The target is the hydrogenase maturation factor HypA from Planctomycetia: MHELSIALAILDAASEEAARLDGARVLAIHLRFGPLSGVVEEALRSAFELAREGTPFGETSLVFEAVPLVAFCPSCDAERPVASIRHLRCAECGGPASHVVRGRELEVVALEVEP

The starting binder is a nanobody, numbered sequentially along its chain: QVQLQESGGGLVQPGGSLRLSCAASGRTSSTYPMSWFRQAPGKEREFVATAYKYTGATFYADSVQGRFTVSRDNAKNTVYLQMNSLKPEDTAVYYCAIGLFAFDELFAEYWGQGTQVTVSS

Here is the predicted structure of the unmutated complex.
Amino acid sequence: MHELSIALAILDAASEEAARLDGARVLAIHLRFGPLSGVVEEALRSAFELAREGTPFGETSLVFEAVPLVAFCPSCDAERPVASIRHLRCAECGGPASHVVRGRELEVVALEVEP
Amino acid sequence: QVQLQESGGGLVQPGGSLRLSCAASGRTSSTYPMSWFRQAPGKEREFVATAYKYTGATFYADSVQGRFTVSRDNAKNTVYLQMNSLKPEDTAVYYCAIGLFAFDELFAEYWGQGTQVTVSS
């Protein structure tokens, strides 16, 4: 259900941009997402294929840009990879991270259109 | 900048009905999904329903499925929430939200001020 909701939101964004560009044909939609977004890439691709059927986006592809999970480690005084999404701990020292720096992204970052 | 204004709240008896409206005004980029959330006293704000513009799809929280209907009038940039078979647990402030992923509170870009719905005998 979550992935279908995301797929429908992506279609809303793409349709708005296509209309702004005088109905330009959209070839690809670039989506950026991180591990804390809740996105499962394979499930979202399947949901998008279902959602695009019978629309002008029936041939439109999704291009995924995965973002790593990175958090600030006070012990290391640095941004560090996180060992587990269940517990935000520094992959270098094992100490607790204070806040997520990257990994929550869920955004449409670009549309490729036919000239 | 988008402004959202809810209306239609009030006091109603259990089993009754209300229809909420949320009008979007401001800049024209208000074509994103429109959602309803609610917050009961002492509880966290929770998702209620979403209406998508392009596909016309709708989604509902399990607690309101079959009783509430969300719809939108794209010409008026307005979303509606028809609430039937109201129960005391539906008592809350109802908020309209808009954003690309506004079915998730963390991703809503704009919020209305809310309208009170009270269900009591």

All structures and changes in binding described here are predictions, not measurements.

## Round 1: Y54D, F103W

Should Y54D and F103W go forward? No; they are predicted to weaken binding. In the starting design, our current lead, CDR2's Y54 lies against target D12, S15, T55 and F57, while CDR3's F103 meets S5 and I6 on the target's helix. The variant has no reliable pose. An aspartate near target D12 may be repelled, and tryptophan may be too bulky.

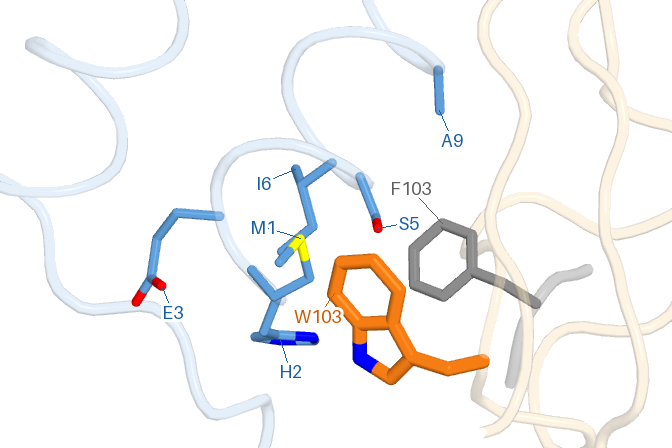
F103W laid onto the earlier pose near target S5 and I6, with old side chains gray, new ones orange and target residues blue. In every panel, a dashed line is a polar contact in that particular model; a bond that most other predictions lack is treated as absent in the text.

## Round 2: Y54R, F59W, F103Y

True or false: Y54R, F59W and F103Y strengthen binding? False; predicted binding weakens. CDR2's F59 originally touches target L4 and L8. These substitutions add charge, bulk or polarity beside partly hydrophobic surfaces, but with no dependable pose, the cause stays open.

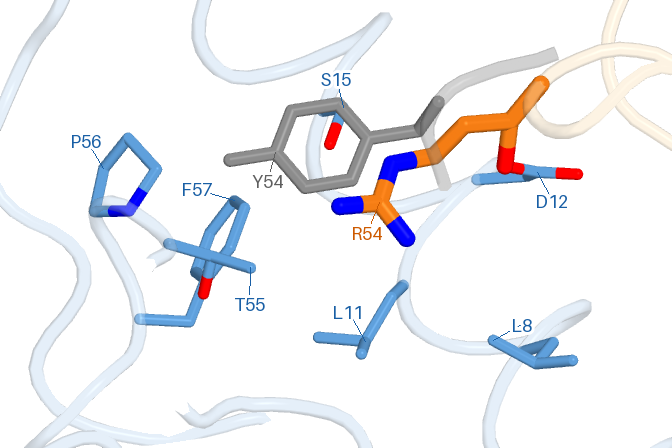
Y54R with target D12, S15, T55 and F57.

## Round 3: Y52K, Y54S, L100I

Do Y52K, Y54S and L100I loosen the binder's hold? Yes, the modelled hold is reduced. CDR2's Y52 covers target S5, L8, A9 and D12 and hydrogen-bonds to the S5 backbone; CDR3's L100 meets target A9 and V108. No convincing pose emerges, perhaps because two broad rings are lost together.

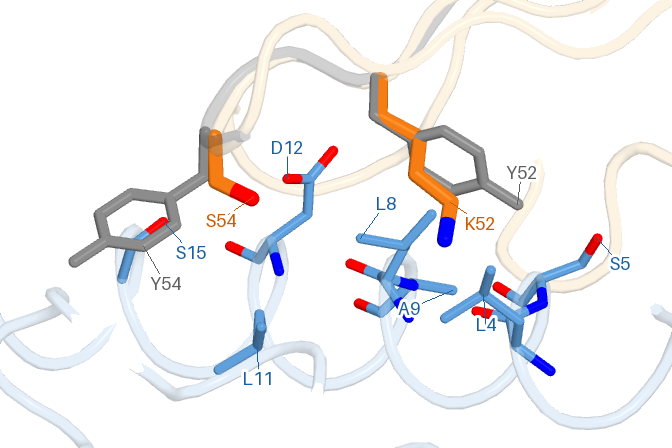
Y52K and Y54S laid onto the earlier pose near target S5, L8, D12 and S15.

## Round 4: F59L, F107Y

Do F59L and F107Y raise, lower or preserve binding? They raise predicted binding greatly, and this design becomes the current lead. In CDR3, Y107 keeps the phenylalanine's contact with target L106 and adds a hydrogen bond to the target's R104 backbone. L59 trades target L4 and L8 for S5. The new hydroxyl is an attractive explanation, though either substitution could contribute.

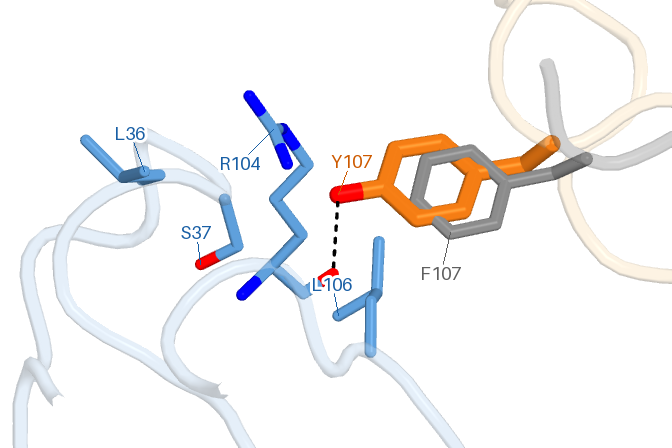
F107Y with target R104 and L106.

## Round 5: P33L, Y52G

Are P33L and Y52G worth keeping? No; they are expected to undermine binding severely. CDR1's P33 only grazes target D12, whereas Y52 lies along the helix. Glycine removes that ring and its hydroxyl, and losing proline may reshape CDR1. The variant cannot be placed reliably.

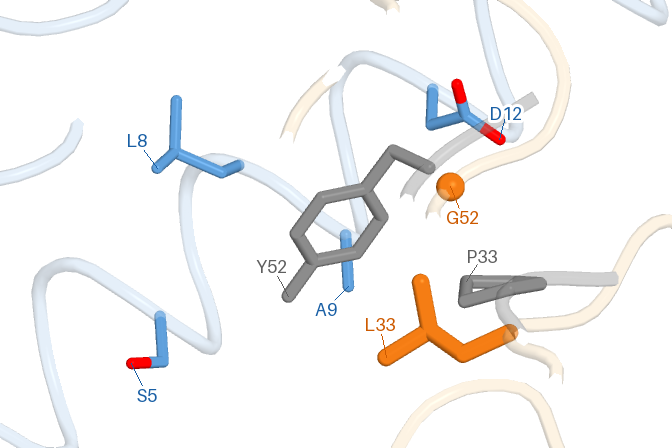
Y52G and P33L with target S5, L8, A9 and D12.

## Round 6: T55S, L100F

True or false: T55S and L100F improve binding? False; predicted binding is much weaker. The binder's T55, in CDR2, touches target L11 and D12 and hydrogen-bonds to D12. Serine keeps only the bond made through its backbone. F100 meets the same target A9, A13 and V108 as leucine, so any cost there is not evident from its partners.

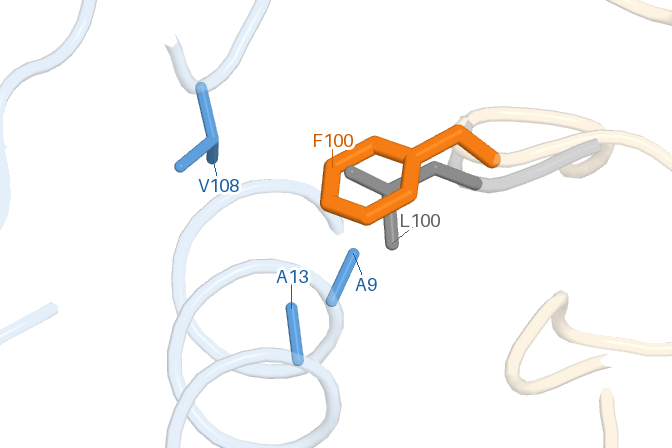
L100F with target A9, A13 and V108.

## Round 7: Y52F, Y54R, F103L

Do Y52F, Y54R and F103L reduce the hold? Yes, sharply, in the prediction. Phenylalanine lacks the hydroxyl with which Y52 can bond to the target's S5 backbone. Arginine replaces a ring beside target S15 and E16, and leucine replaces another beside S5 and I6. Without a trustworthy pose, their effects cannot be separated.

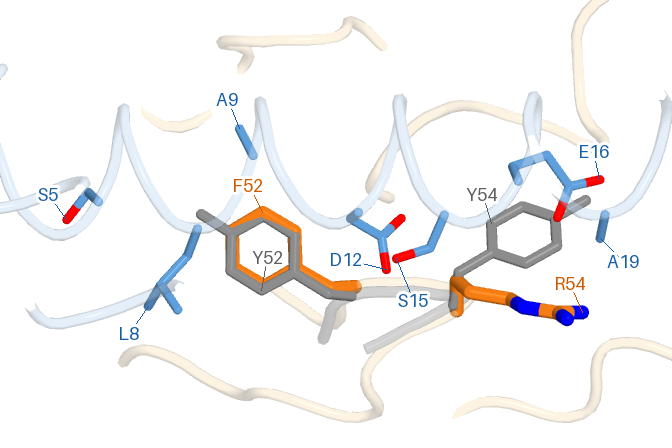
Y52F and Y54R with target S5, D12, S15 and E16.

## Round 8: L100V, F103L

Which way do L100V and F103L move binding? They lower predicted binding. The shorter V100 loses steady contact with target A9, A13 and V108, and L103 keeps S5 but not I6. The binder's Y107 also leaves target R104 and L106, bonding to the S37 backbone instead. Valine may simply lack the reach.

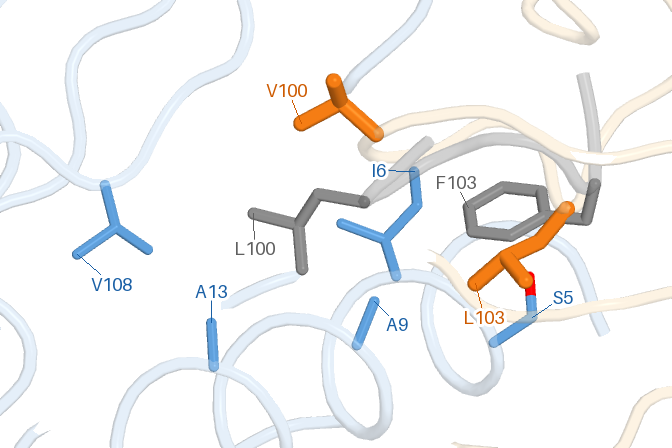
F103L and L100V with target S5, I6, A9, A13 and V108.

## Round 9: P33H, Y54H, F103Y

Should P33H, Y54H and F103Y be adopted? No; they are predicted to damage binding badly. H54 gains a hydrogen bond to target E16, H33 skims A9, and Y103 exchanges I6 for M1 and H2. Meanwhile, binder L100 loses target A9 and A13, and binder A57 loses L8. The new polar contact apparently cannot repay the lost hydrophobic ones.

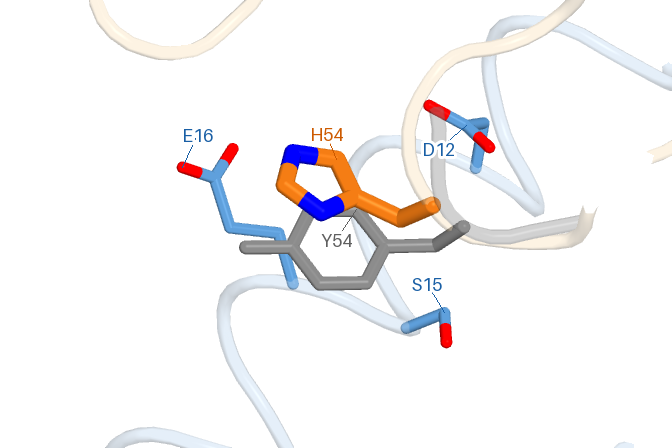
Y54H with target D12, S15 and E16.

## Round 10: K53G, F103V

True or false: K53G and F103V strengthen binding? True; predicted binding improves, giving a new current lead. CDR2's G53 keeps the backbone hydrogen bond to target D12, which needs no side chain. V103 only brushes target S5. In CDR1, T31 gains a bond to the target's D12 backbone, and Y32 reaches target A13 and E16. Smaller residues may let the loops settle differently, though neither is tested alone.

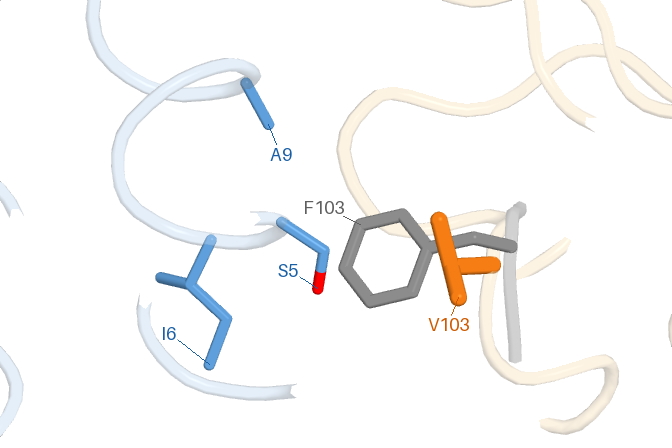
F103V with target S5, I6 and A9.

## Round 11: Y52F, G53K, E109D

Do Y52F, G53K and E109D weaken the grip? Yes, the computed grip weakens, even though K53 forms a salt bridge with target E16. F52 loses target S5 and its backbone hydrogen bond, while binder T31 loses its bond to the D12 backbone. CDR3's position 109 makes no lasting contact either way. These losses seem to outweigh the salt bridge.

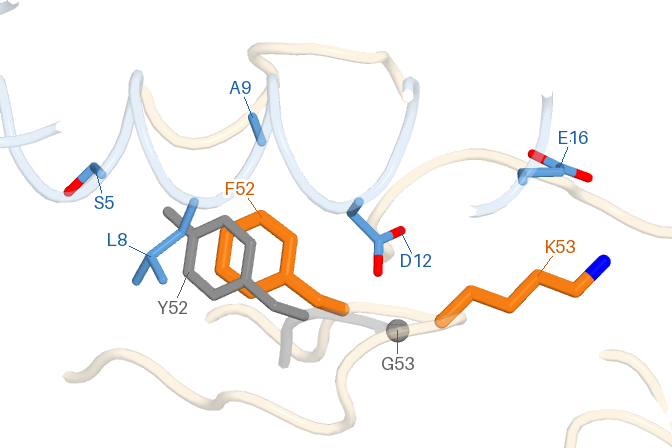
Y52F and G53K with target S5, D12 and E16.

## Round 12: T31Y, P33H

Do T31Y and P33H raise, lower or preserve binding? They lower predicted binding greatly. In the current lead, T31 hydrogen-bonds with target D12 and E16, and P33 rests against A9 and D12. The variant finds no credible pose, suggesting that larger rings crowd CDR1 against the helix.

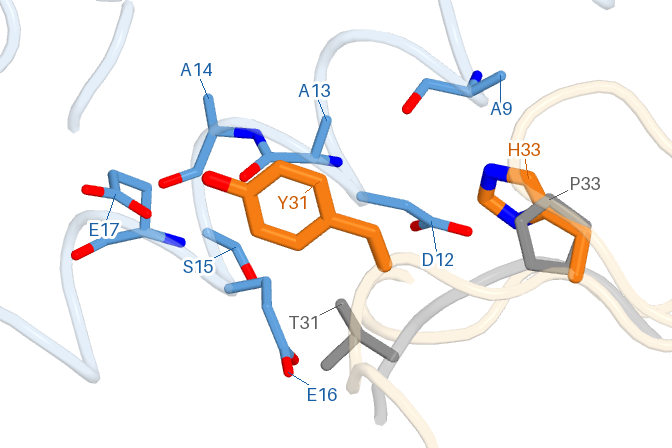
T31Y and P33H laid onto the earlier pose near target A9, D12 and E16.

## Round 13: Y54V, L106F

Should Y54V and L106F go forward? They are optional; predicted binding is about the same, and the current lead stays. V54 keeps its backbone bond to target D12 but gives up target L11, T55 and F57 while picking up E16. In CDR3, F106 leans on target R104, which leucine scarcely reached. Gains and losses may cancel.

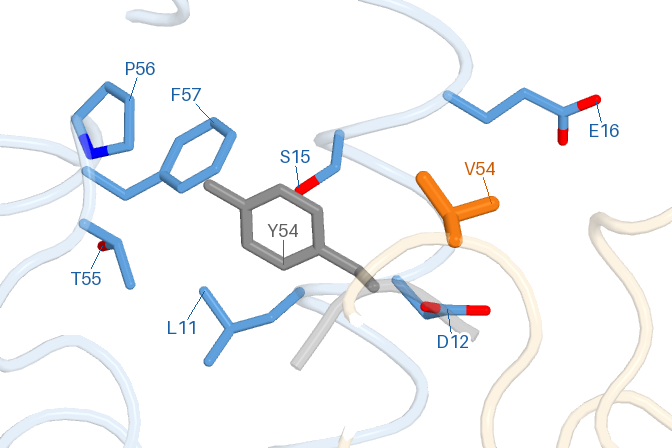
Y54V with target L11, D12, S15, E16, T55 and F57.

## Round 14: S29K, T31S, Y54L

True or false: S29K, T31S and Y54L improve binding? True, by prediction, and this becomes the current lead. L54 retains the tyrosine's contacts with target L11, S15, T55 and F57, suggesting that this patch needs no aromatic ring. S31 gives up threonine's bond to target D12 but engages E16 through both side chain and backbone, and binder S30 also bonds to E16. CDR1's K29, like the serine before it, hardly reaches the target. Credit belongs to the set.

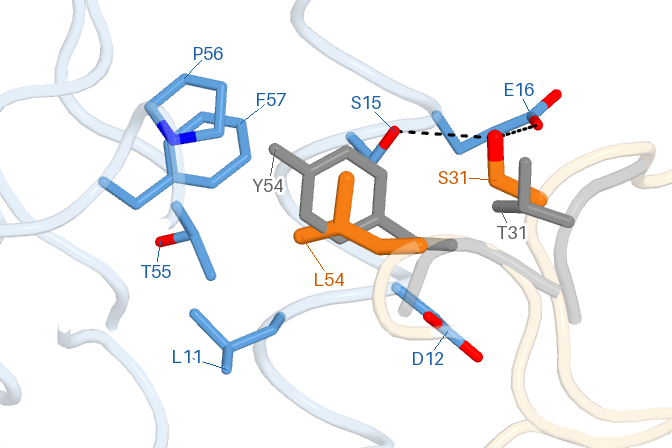
Y54L and T31S with target L11, S15, E16, T55 and F57.

## Round 15: T55R, L100Q

Do T55R and L100Q reduce the hold? Yes, the predicted loss is large. Binder T55 now sits against target L8, but arginine makes only glancing contacts nearby. Q100 loses target V108 and merely grazes A9 and A13. Long polar side chains appear poorly matched to these hydrophobic spots.

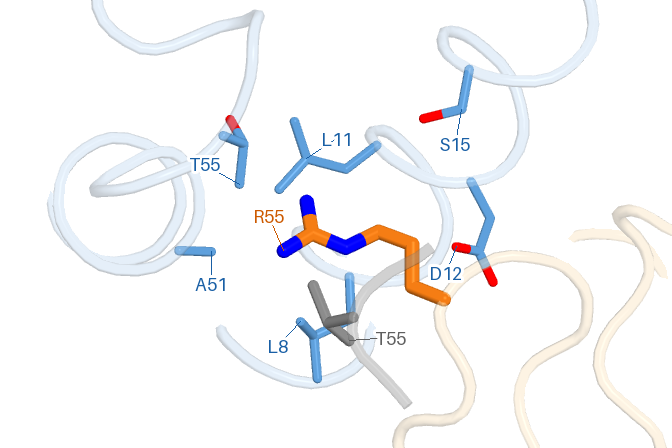
Binder T55R with target L8, L11, D12, A51 and T55.

## Round 16: S30T, L100Y, Y107D

How do S30T, L100Y and Y107D affect binding? They lower predicted binding steeply. D107 loses the tyrosine's contacts with target M1 and L106 and its bond to the R104 backbone. Y100 keeps target A13 but trades A9 and V108 for E107, while T30 loses the backbone bond to target E16. Both CDR1 and CDR3 seem less securely seated.

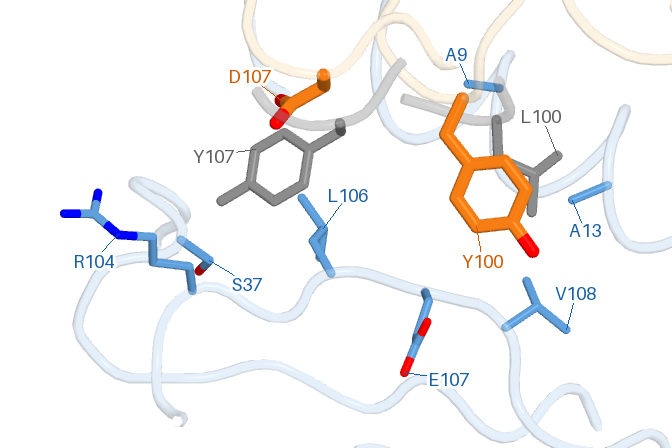
L100Y and Y107D with target A9, A13, R104, L106, E107 and V108.

## Round 17: S30Y, Y107L

Are S30Y and Y107L worth carrying forward? No; they are expected to weaken binding. Y30 preserves the backbone bond to target E16, but L107 loses target L106 and R104 and only skims M1. Binder Y52 also loses its bond to target S5. Hydrophobicity alone appears insufficient at position 107.

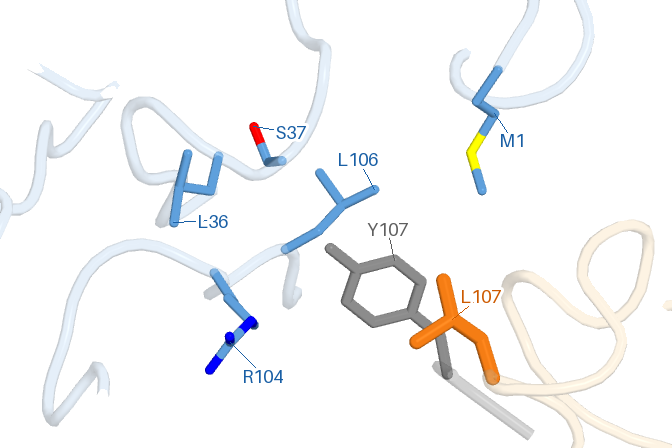
Y107L with target M1, R104 and L106.

## Round 18: Y52F, L100R

True or false: Y52F and L100R strengthen binding? False; modelled binding weakens. F52 again loses the bond to the target's S5 backbone. R100 forms a salt bridge with target E16 but abandons A9 and V108, and the backbones of binder S30 and S31 release E16. The new charge may displace useful contacts.

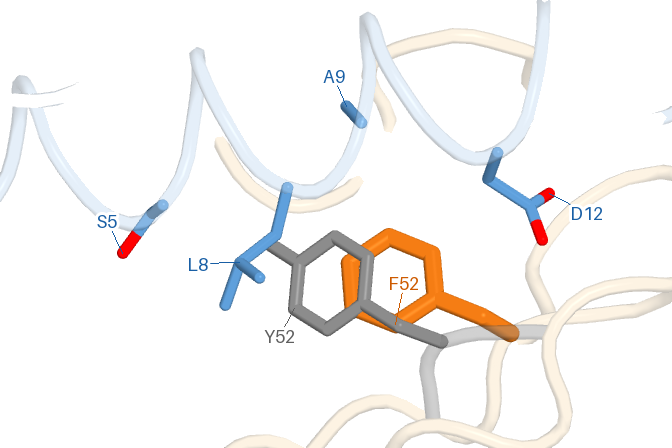
Y52F with target S5, L8, A9 and D12.

## Round 19: T28S, T55E

Do T28S and T55E loosen the hold? Yes, the predicted hold is far weaker, with no reliable pose. CDR1's T28 only brushes target E16, while binder T55 contacts target L8. Glutamate would bring negative charge beside that leucine and near target D12, a plausible but unproven cause.

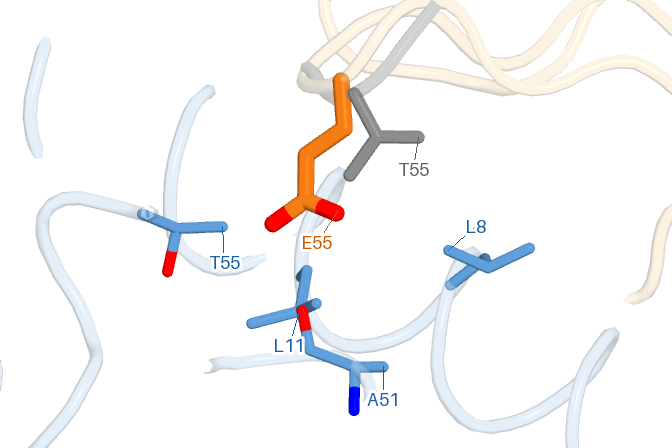
Binder T55E laid onto the earlier pose near target L8, L11, A51 and T55.

## What HypA asks of a binder

The best design comes from round 14 and carries S29K, T31S, K53G, Y54L, F59L, F103V and F107Y. It is predicted to bind far better than the start, with a confidently modelled interface.

Its sequence is: QVQLQESGGGLVQPGGSLRLSCAASGRTKSSYPMSWFRQAPGKEREFVATAYGLTGATLYADSVQGRFTVSRDNAKNTVYLQMNSLKPEDTAVYYCAIGLFAVDELYAEYWGQGTQVTVSS

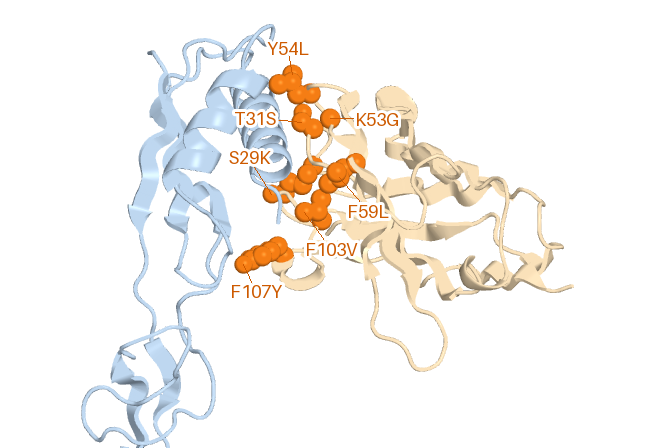
The final complex, with the target pale blue, the binder pale orange and side chains that differ from the start as orange spheres.

The predictions favor a binder that follows the target's helix from S5 to E16. In CDR1, they favor compact residues: serines at 30 and 31 bonding to target E16, and proline at 33 against A9 and D12. In CDR2, they favor tyrosine at 52 for its ring and hydroxyl, and glycine at 53, whose backbone bonds to target D12. Leucine at 54 suits the patch around target L11 and F57, and threonine at 55 fits beside L8.

In CDR3, they favor leucine at 100 between target A9, A13 and V108, and a small hydrophobic residue at 103. The unvaried F101 spans the target's helix and its L31 and L106. Tyrosine at 107 both touches target L106 and bonds to the R104 backbone.

The predictions argue against charge at binder positions 54, 55, 100 and 107, bulky rings at 31 and 33, and salt bridges gained at the expense of existing contacts. Because substitutions always come in groups, each preference for a single position remains an inference.